Single edits to a minibinder against a DUF1643 domain-containing protein

The starting design was a helical minibinder of 67 residues, which sat with its third and fourth helices against a DUF1643 domain-containing protein from Alphaproteobacteria. All structures and effects on binding described here came from computation, and none was measured in an experiment.

Target sequence: MEKSATISECGRYRYLLLRHWDAYCYALPVCMLNPSTADDQNDDPTIRELIHFAKLWGYGGLHIVNLCAFRASHPADMQAASDPVGPENNRYLREALDYARFHDTPMLAAWGDGGAFNARETWMCSKAAHHSVDLACLGITKGDHPKHPMSRGKNRIPRDQQPIMWRKVRDASMGWVD

Starting design: MSRRLREALERQSEEFQERILRAMEAGRKGPYELFLALMEIIENLDVEEDEVFRIGRIVLRELRRER

In silico complex, binder last:
Amino acid sequence: MEKSATISECGRYRYLLLRHWDAYCYALPVCMLNPSTADDQNDDPTIRELIHFAKLWGYGGLHIVNLCAFRASHPADMQAASDPVGPENNRYLREALDYARFHDTPMLAAWGDGGAFNARETWMCSKAAHHSVDLACLGITKGDHPKHPMSRGKNRIPRDQQPIMWRKVRDASMGWVD
Amino acid sequence: MSRRLREALERQSEEFQERILRAMEAGRKGPYELFLALMEIIENLDVEEDEVFRIGRIVLRELRRER
């Protein structure tokens, strides 16, 4: 499996995480809330779960970006950072949407209830629509947010879960507003 | 080069054609390398993104046939 990560010079931001196991197939584009401990060589439990679903759905890799690029194990630490999003993160988010557009694949939204922070979910849904990219998810929380891969309890995700279309593309002529 | 790719390129500038052929070579490593090369074309030439991606998908199909 090929592995890489794009981490800021100061080490506080991870803008991109790549995994690839089948060179003949494109990667699943994924948007999470914020990065945790995974880097160019190491996978955390969340990344291993995403690998499982991407393989199940026939993708050859992962192309992972985040609503906020600040590296933290807990969302509260990310929210307390002076710049949770990161100075280059919106560029990497737009490039991931271009990747999804090129391969004519949905992007998996998997940021959980925390995506409401700093209007990031709204921003990302708007950009996906602008790029003509559908957003899929693993399920929808009670708060109407896409489930995190490690959801537990009532939000637990079946091991055979198929992607659910959560936000479908509309063009400007159809009056997309949210 | 397939007929489909040749037809897609024949109405394009010579520079665009050269850049697509270089992108195809980069894409022999994999789909992400092809994608990056196509994004470089979009950034450096006055061409429509949708047209670059349309031709890029033809290139991707061609690369699959070589395997």

The site centred on a target helix carrying Glu95, Asp98, Tyr99, Arg101 and Phe102. From the binder's third helix, Leu34, Phe35 and Leu38 gathered around target Phe102, Met39 rested on target Asp98, and Glu43 lay near target Glu95. From the fourth helix, Phe53 and Arg57 met target Arg101 and Phe102, Asp50 formed a salt bridge with target Arg101, and Glu49 lay near target Asp98. Binder Tyr32 reached the neighbouring strands, while binder Pro31 and Arg67 touched a target loop at Tyr26 and Tyr24, respectively.

A script chose the edits. Each mutant was built from, and compared with, the best design at that point, called the template.

1. Given p.Ile58Leu, the model expected essentially unaltered binding. Binder Ile58, in the fourth helix, had no lasting contact with the target, and leucine found none either. The two side chains have the same size and differ in where they branch, so this was probably too mild a change to be felt at the interface. The starting design remained the template.

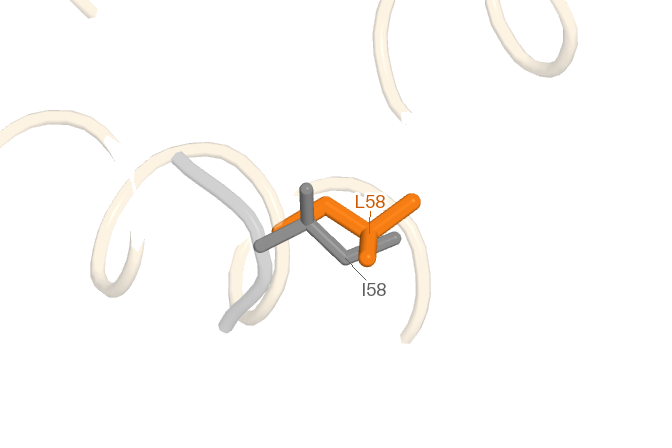
The p.Ile58Leu edit, with the old side chain in gray and the new one in orange; target residues, blue in the close-ups, were too distant to be drawn here. Throughout, dashed lines are the polar contacts of just the one model drawn; a bond that most other predictions lack is treated as absent in the text.

2. The p.Phe35Met mutant was predicted to bind far more weakly than the template. In the binder's third helix, the Phe35 ring had lain against target Asp98, Tyr99 and Phe102. With methionine, the binder could not be placed reliably on the target, so there were no new contacts to inspect. Methionine is hydrophobic but narrow and flexible, and it probably could not replace a flat, rigid ring beside the target's aromatic residues. Phe35 was retained.

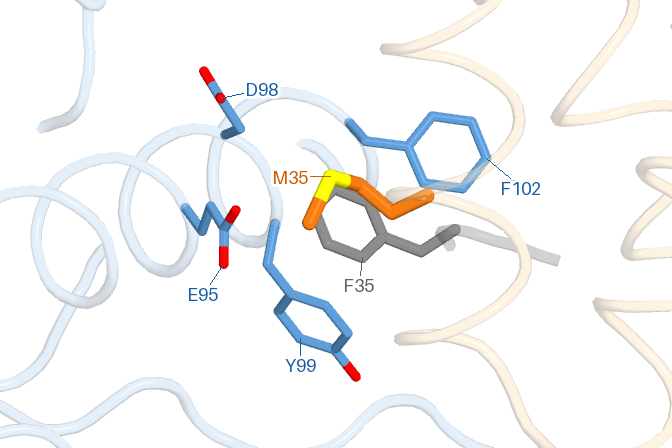
The p.Phe35Met edit beside target Glu95, Asp98, Tyr99 and Phe102.

3. In the prediction, p.Leu34Val made binding weaker. Leu34, in the binder's third helix, had leaned on target Phe102, whereas the shorter valine kept no consistent contact with the target. Binder Arg57 also lost its hydrogen bond to the backbone of target Arg101. Binder Leu60 came into contact with Phe102, but this apparently did not make up for the lost packing and hydrogen bond. The edit was dropped.

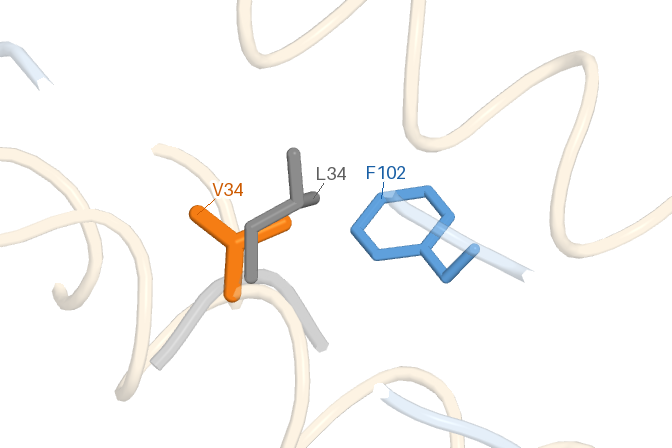
The p.Leu34Val edit with target Phe102.

4. With p.Met39Lys included, the binder was expected to underperform the template. Met39, in the third helix, had rested against target Asp98, and lysine replaced that packing with a salt bridge to the same residue. Opposite charges attract, but both must give up some surrounding water to pair, and a long lysine loses freedom when held in place. The bridge may therefore have been worth less than the fit of the methionine, which stayed in the template.

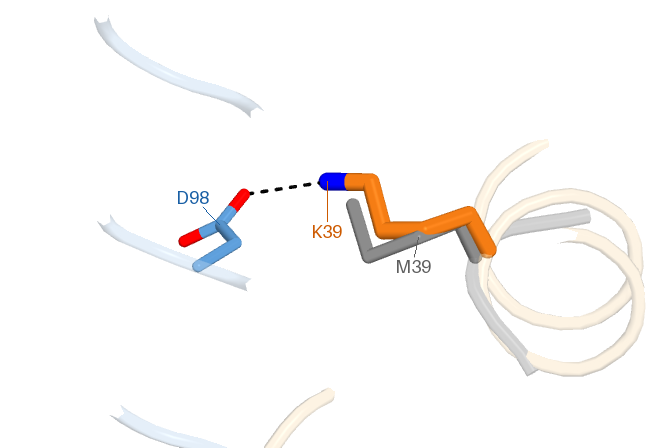
The p.Met39Lys edit with target Asp98.

5. Given p.Arg57Trp, the model expected greatly diminished binding. Arg57, in the binder's fourth helix, had hydrogen-bonded to the backbone of target Arg101 and Phe102 while also lying against Phe102. These residues sat near the end of the target helix, where backbone carbonyls are often free to accept hydrogen bonds. The mutant gave no trustworthy arrangement of the complex, and a plausible reading was that the bulky indole could not reproduce arginine's reach or its spread of donor groups. The template was unchanged.

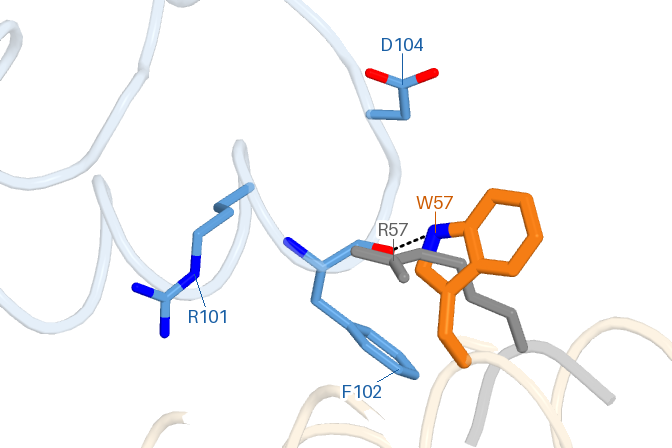
The p.Arg57Trp edit near target Arg101, Phe102 and Asp104.

6. The p.Phe35Trp mutant was predicted to show much weaker binding than the template. Tryptophan kept an aromatic ring where binder Phe35 had met target Asp98, Tyr99 and Phe102, yet the model found no convincing way to seat the binder. The larger ring system may not have fitted the space. Together with the methionine result, this suggested that the position depended on phenylalanine's particular size and shape, and the edit was discarded.

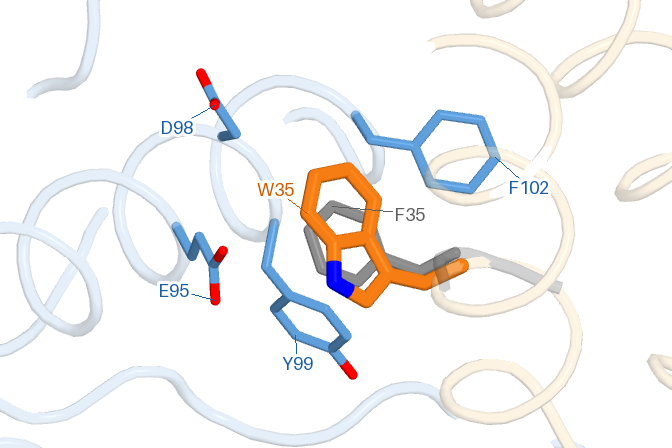
The p.Phe35Trp edit among target Glu95, Asp98, Tyr99 and Phe102.

7. As modelled, p.Gly56Ala made binding far weaker. Gly56, in the binder's fourth helix, had only grazed target Phe102, and with alanine the binder's placement became uncertain. Alanine usually stabilises a helix better than glycine does, so a lack of room seemed the likelier explanation. Even a methyl group might have crowded Phe102 or the binder side chains around it, although no such clash could be confirmed. Glycine was kept.

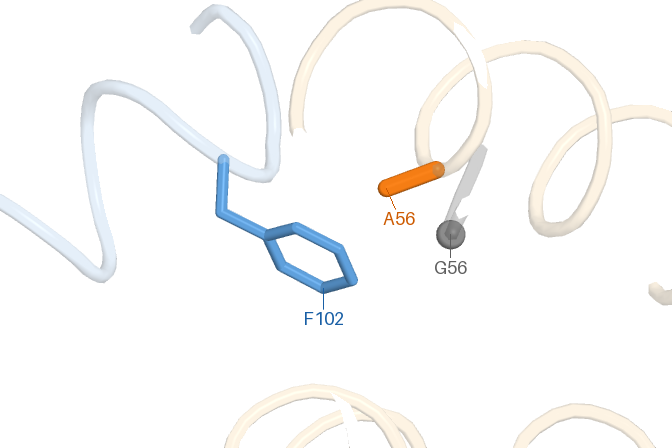
The p.Gly56Ala edit next to target Phe102.

8. When it carried p.Met39Leu, the binder was predicted to bind less well than the template. The contact made by this third-helix position shifted from target Asp98 to target Glu95, and binder Leu34 lost its packing against target Phe102. Branched leucine may have nudged the helix into a poorer fit. Since lysine had also fallen short, the position seemed to suit a side chain that was both unbranched and uncharged. Met39 again stayed.

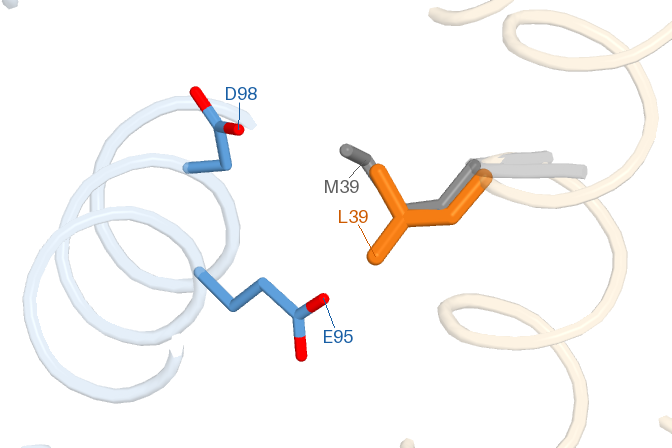
The p.Met39Leu edit with target Glu95 and Asp98.

9. Given p.Tyr32Pro, the model expected sharply diminished binding. Near the start of the binder's third helix, Tyr32 had spanned target Leu18 and His63 in the strands and Tyr99 in the helix. No dependable bound structure emerged for the mutant. Proline removed the broad ring and also constrained the backbone directly after binder Pro31, so lost packing, altered helix geometry or both could have been responsible. The edit was not carried forward.

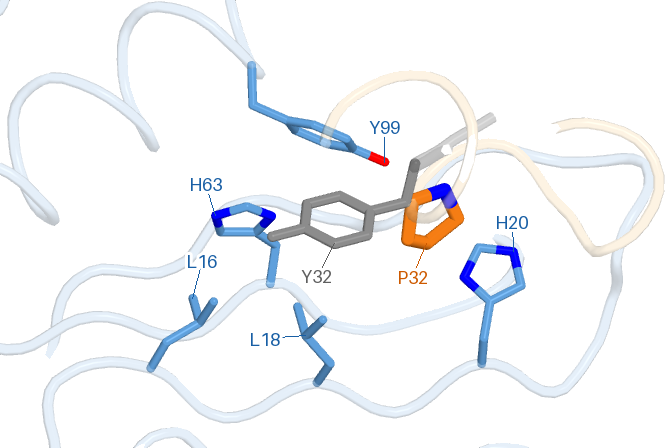
The p.Tyr32Pro edit facing target Leu16, Leu18, His20, His63 and Tyr99.

10. The p.Phe53Tyr mutant was computed to bind far more weakly than the template. Phe53, in the binder's fourth helix, had lain against target Arg101 and Phe102, and tyrosine did the same, so the contacts did not explain the loss. One possibility was that the added hydroxyl landed where it had little room or no hydrogen-bonding partner. The template kept phenylalanine.

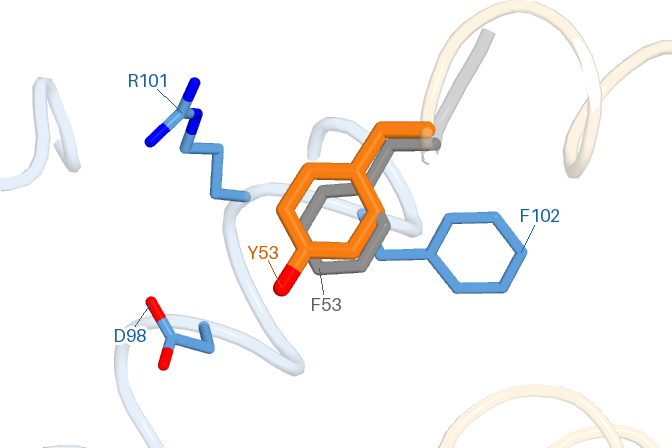
The p.Phe53Tyr edit beside target Asp98, Arg101 and Phe102.

11. On this prediction, p.Arg57Met made binding much weaker. Methionine offered a long, flexible chain without the positive charge that binder Arg57 had held close to target Arg101, but the complex could no longer be modelled with confidence. Its side chain could not donate hydrogen bonds to the backbone of target Arg101 and Phe102. With both tryptophan and methionine faring badly, those bonds appeared to outweigh any repulsion between the arginines. Arg57 was retained.

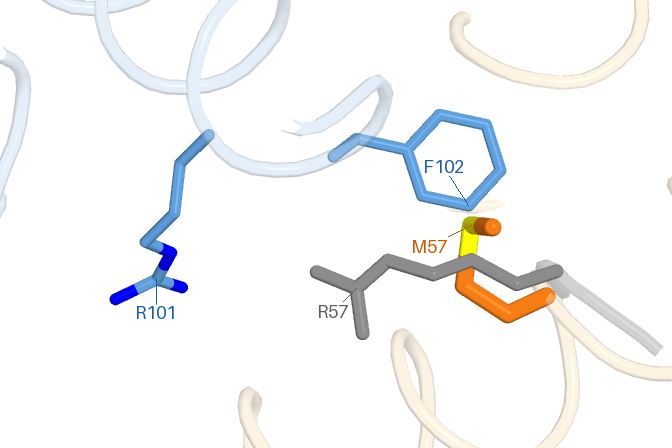
The p.Arg57Met edit with target Arg101 and Phe102.

12. With p.Glu49Arg included, the binder was expected to outbind the template. Glu49, in the fourth helix, had placed a negative charge close to target Asp98. Arginine instead lay against Asp98 and formed a salt bridge with it, so the gain probably came from turning a repulsion into an attraction. Lysine at binder position 39 had bridged to the same aspartate, but it had displaced a packing residue, whereas this edit displaced a like charge. The mutant became the template.

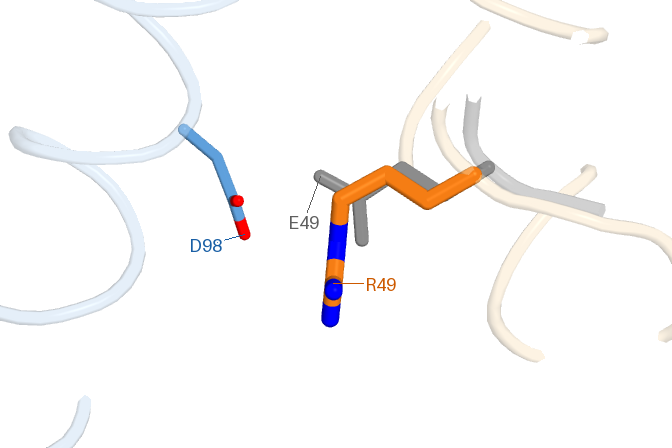
The p.Glu49Arg edit with target Asp98.

13. Given p.Leu34Phe, the model expected diminished binding relative to the new template. Like leucine, phenylalanine at this third-helix position touched target Phe102, and binder Leu60 gained a contact there too, so the contacts alone did not account for the decline. Leu60 had also met Phe102 in the valine mutant. That hinted that both a smaller and a larger side chain rearranged a cluster which leucine fitted better. The template kept Leu34, along with Arg49.

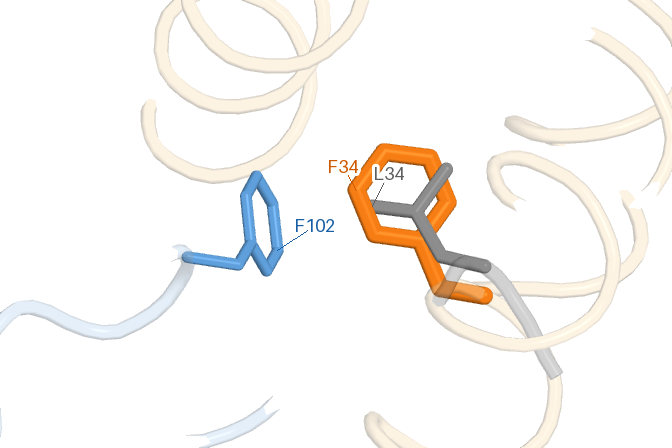
The p.Leu34Phe edit next to target Phe102.

14. The p.Pro31Thr mutant was predicted to bind more strongly than the template. In that template, Pro31 at the start of the binder's third helix only brushed target Ala23, Cys25 and His103. Threonine made a backbone-to-backbone hydrogen bond with target Ala23, bonded to the same backbone through its side chain, and settled against target Tyr24. Proline has neither a backbone NH nor a hydroxyl, so supplying these donors probably let the binder grip the target loop. The edit joined p.Glu49Arg in the template.

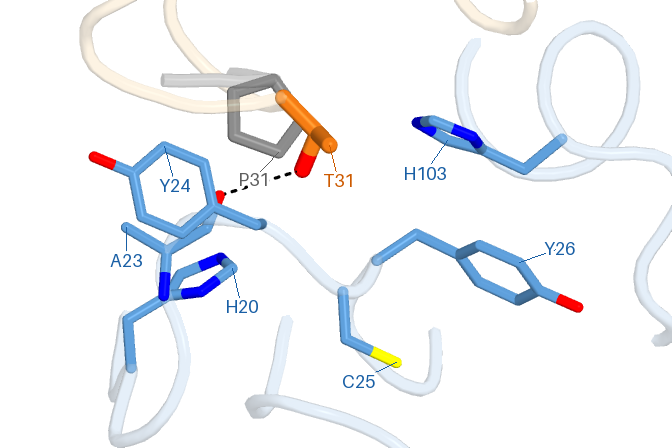
The p.Pro31Thr edit with target His20, Ala23, Tyr24, Cys25, Tyr26 and His103.

15. In the prediction, p.Arg61Tyr made no real difference to binding. Neither arginine nor tyrosine at this position in the binder's fourth helix held a persistent contact with the target. Exchanging a charge for an aromatic ring was a substantial chemical change, but it presumably mattered little without a partner across the interface. The edit was not adopted.

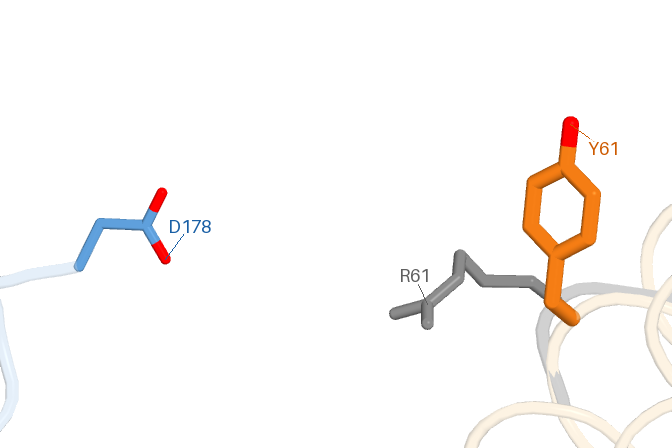
The p.Arg61Tyr edit with target Asp178.

The best design overall carried p.Pro31Thr and p.Glu49Arg. It was predicted to bind far better than the starting design, and its interface was modelled with confidence.

Final design: MSRRLREALERQSEEFQERILRAMEAGRKGTYELFLALMEIIENLDVERDEVFRIGRIVLRELRRER

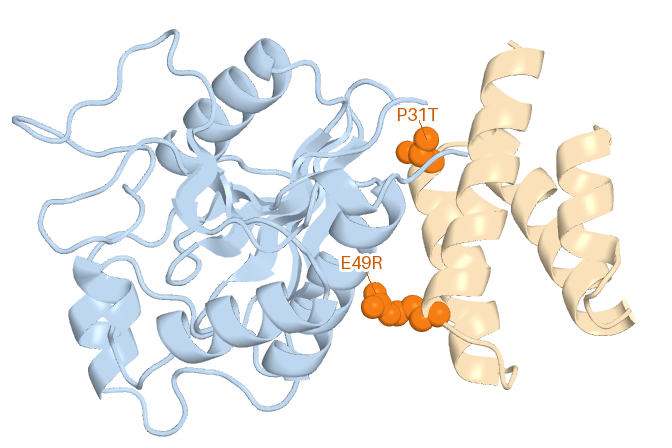
The whole final complex, with the target in pale blue, the binder in pale orange, and the side chains of binder Thr31 and Arg49 as orange spheres.

Taken together, the predictions favoured a closely fitted hydrophobic surface around target Phe102, supplied by binder Leu34, Phe35, Leu38 and Phe53. Among the residues tried, they preferred leucine at binder position 34, phenylalanine at 35 and 53, and glycine at 56, where there seemed to be no room for a side chain. Beside this core they favoured binder Tyr32, which finished against target Leu18 and Tyr99, and the flexible, uncharged Met39 against target Asp98. Binder Leu38 was never edited, nor was Arg67 on target Tyr24, so their importance remained untested.

The favoured polar groups were a residue able to donate backbone and side-chain hydrogen bonds at binder position 31, facing target Ala23, a positive side chain at 49, facing target Asp98, and arginine at 57, reaching the backbone of target Arg101 and Phe102. The predictions argued against resizing the core side chains, adding a hydroxyl to binder Phe53, placing proline at 32, trading the packing of Met39 for a salt bridge, or making position 57 hydrophobic. They rewarded edits where the binder had offered only a like charge or a glancing contact with the target loop, and were indifferent to those at binder positions 58 and 61, which had no steady partner on the target.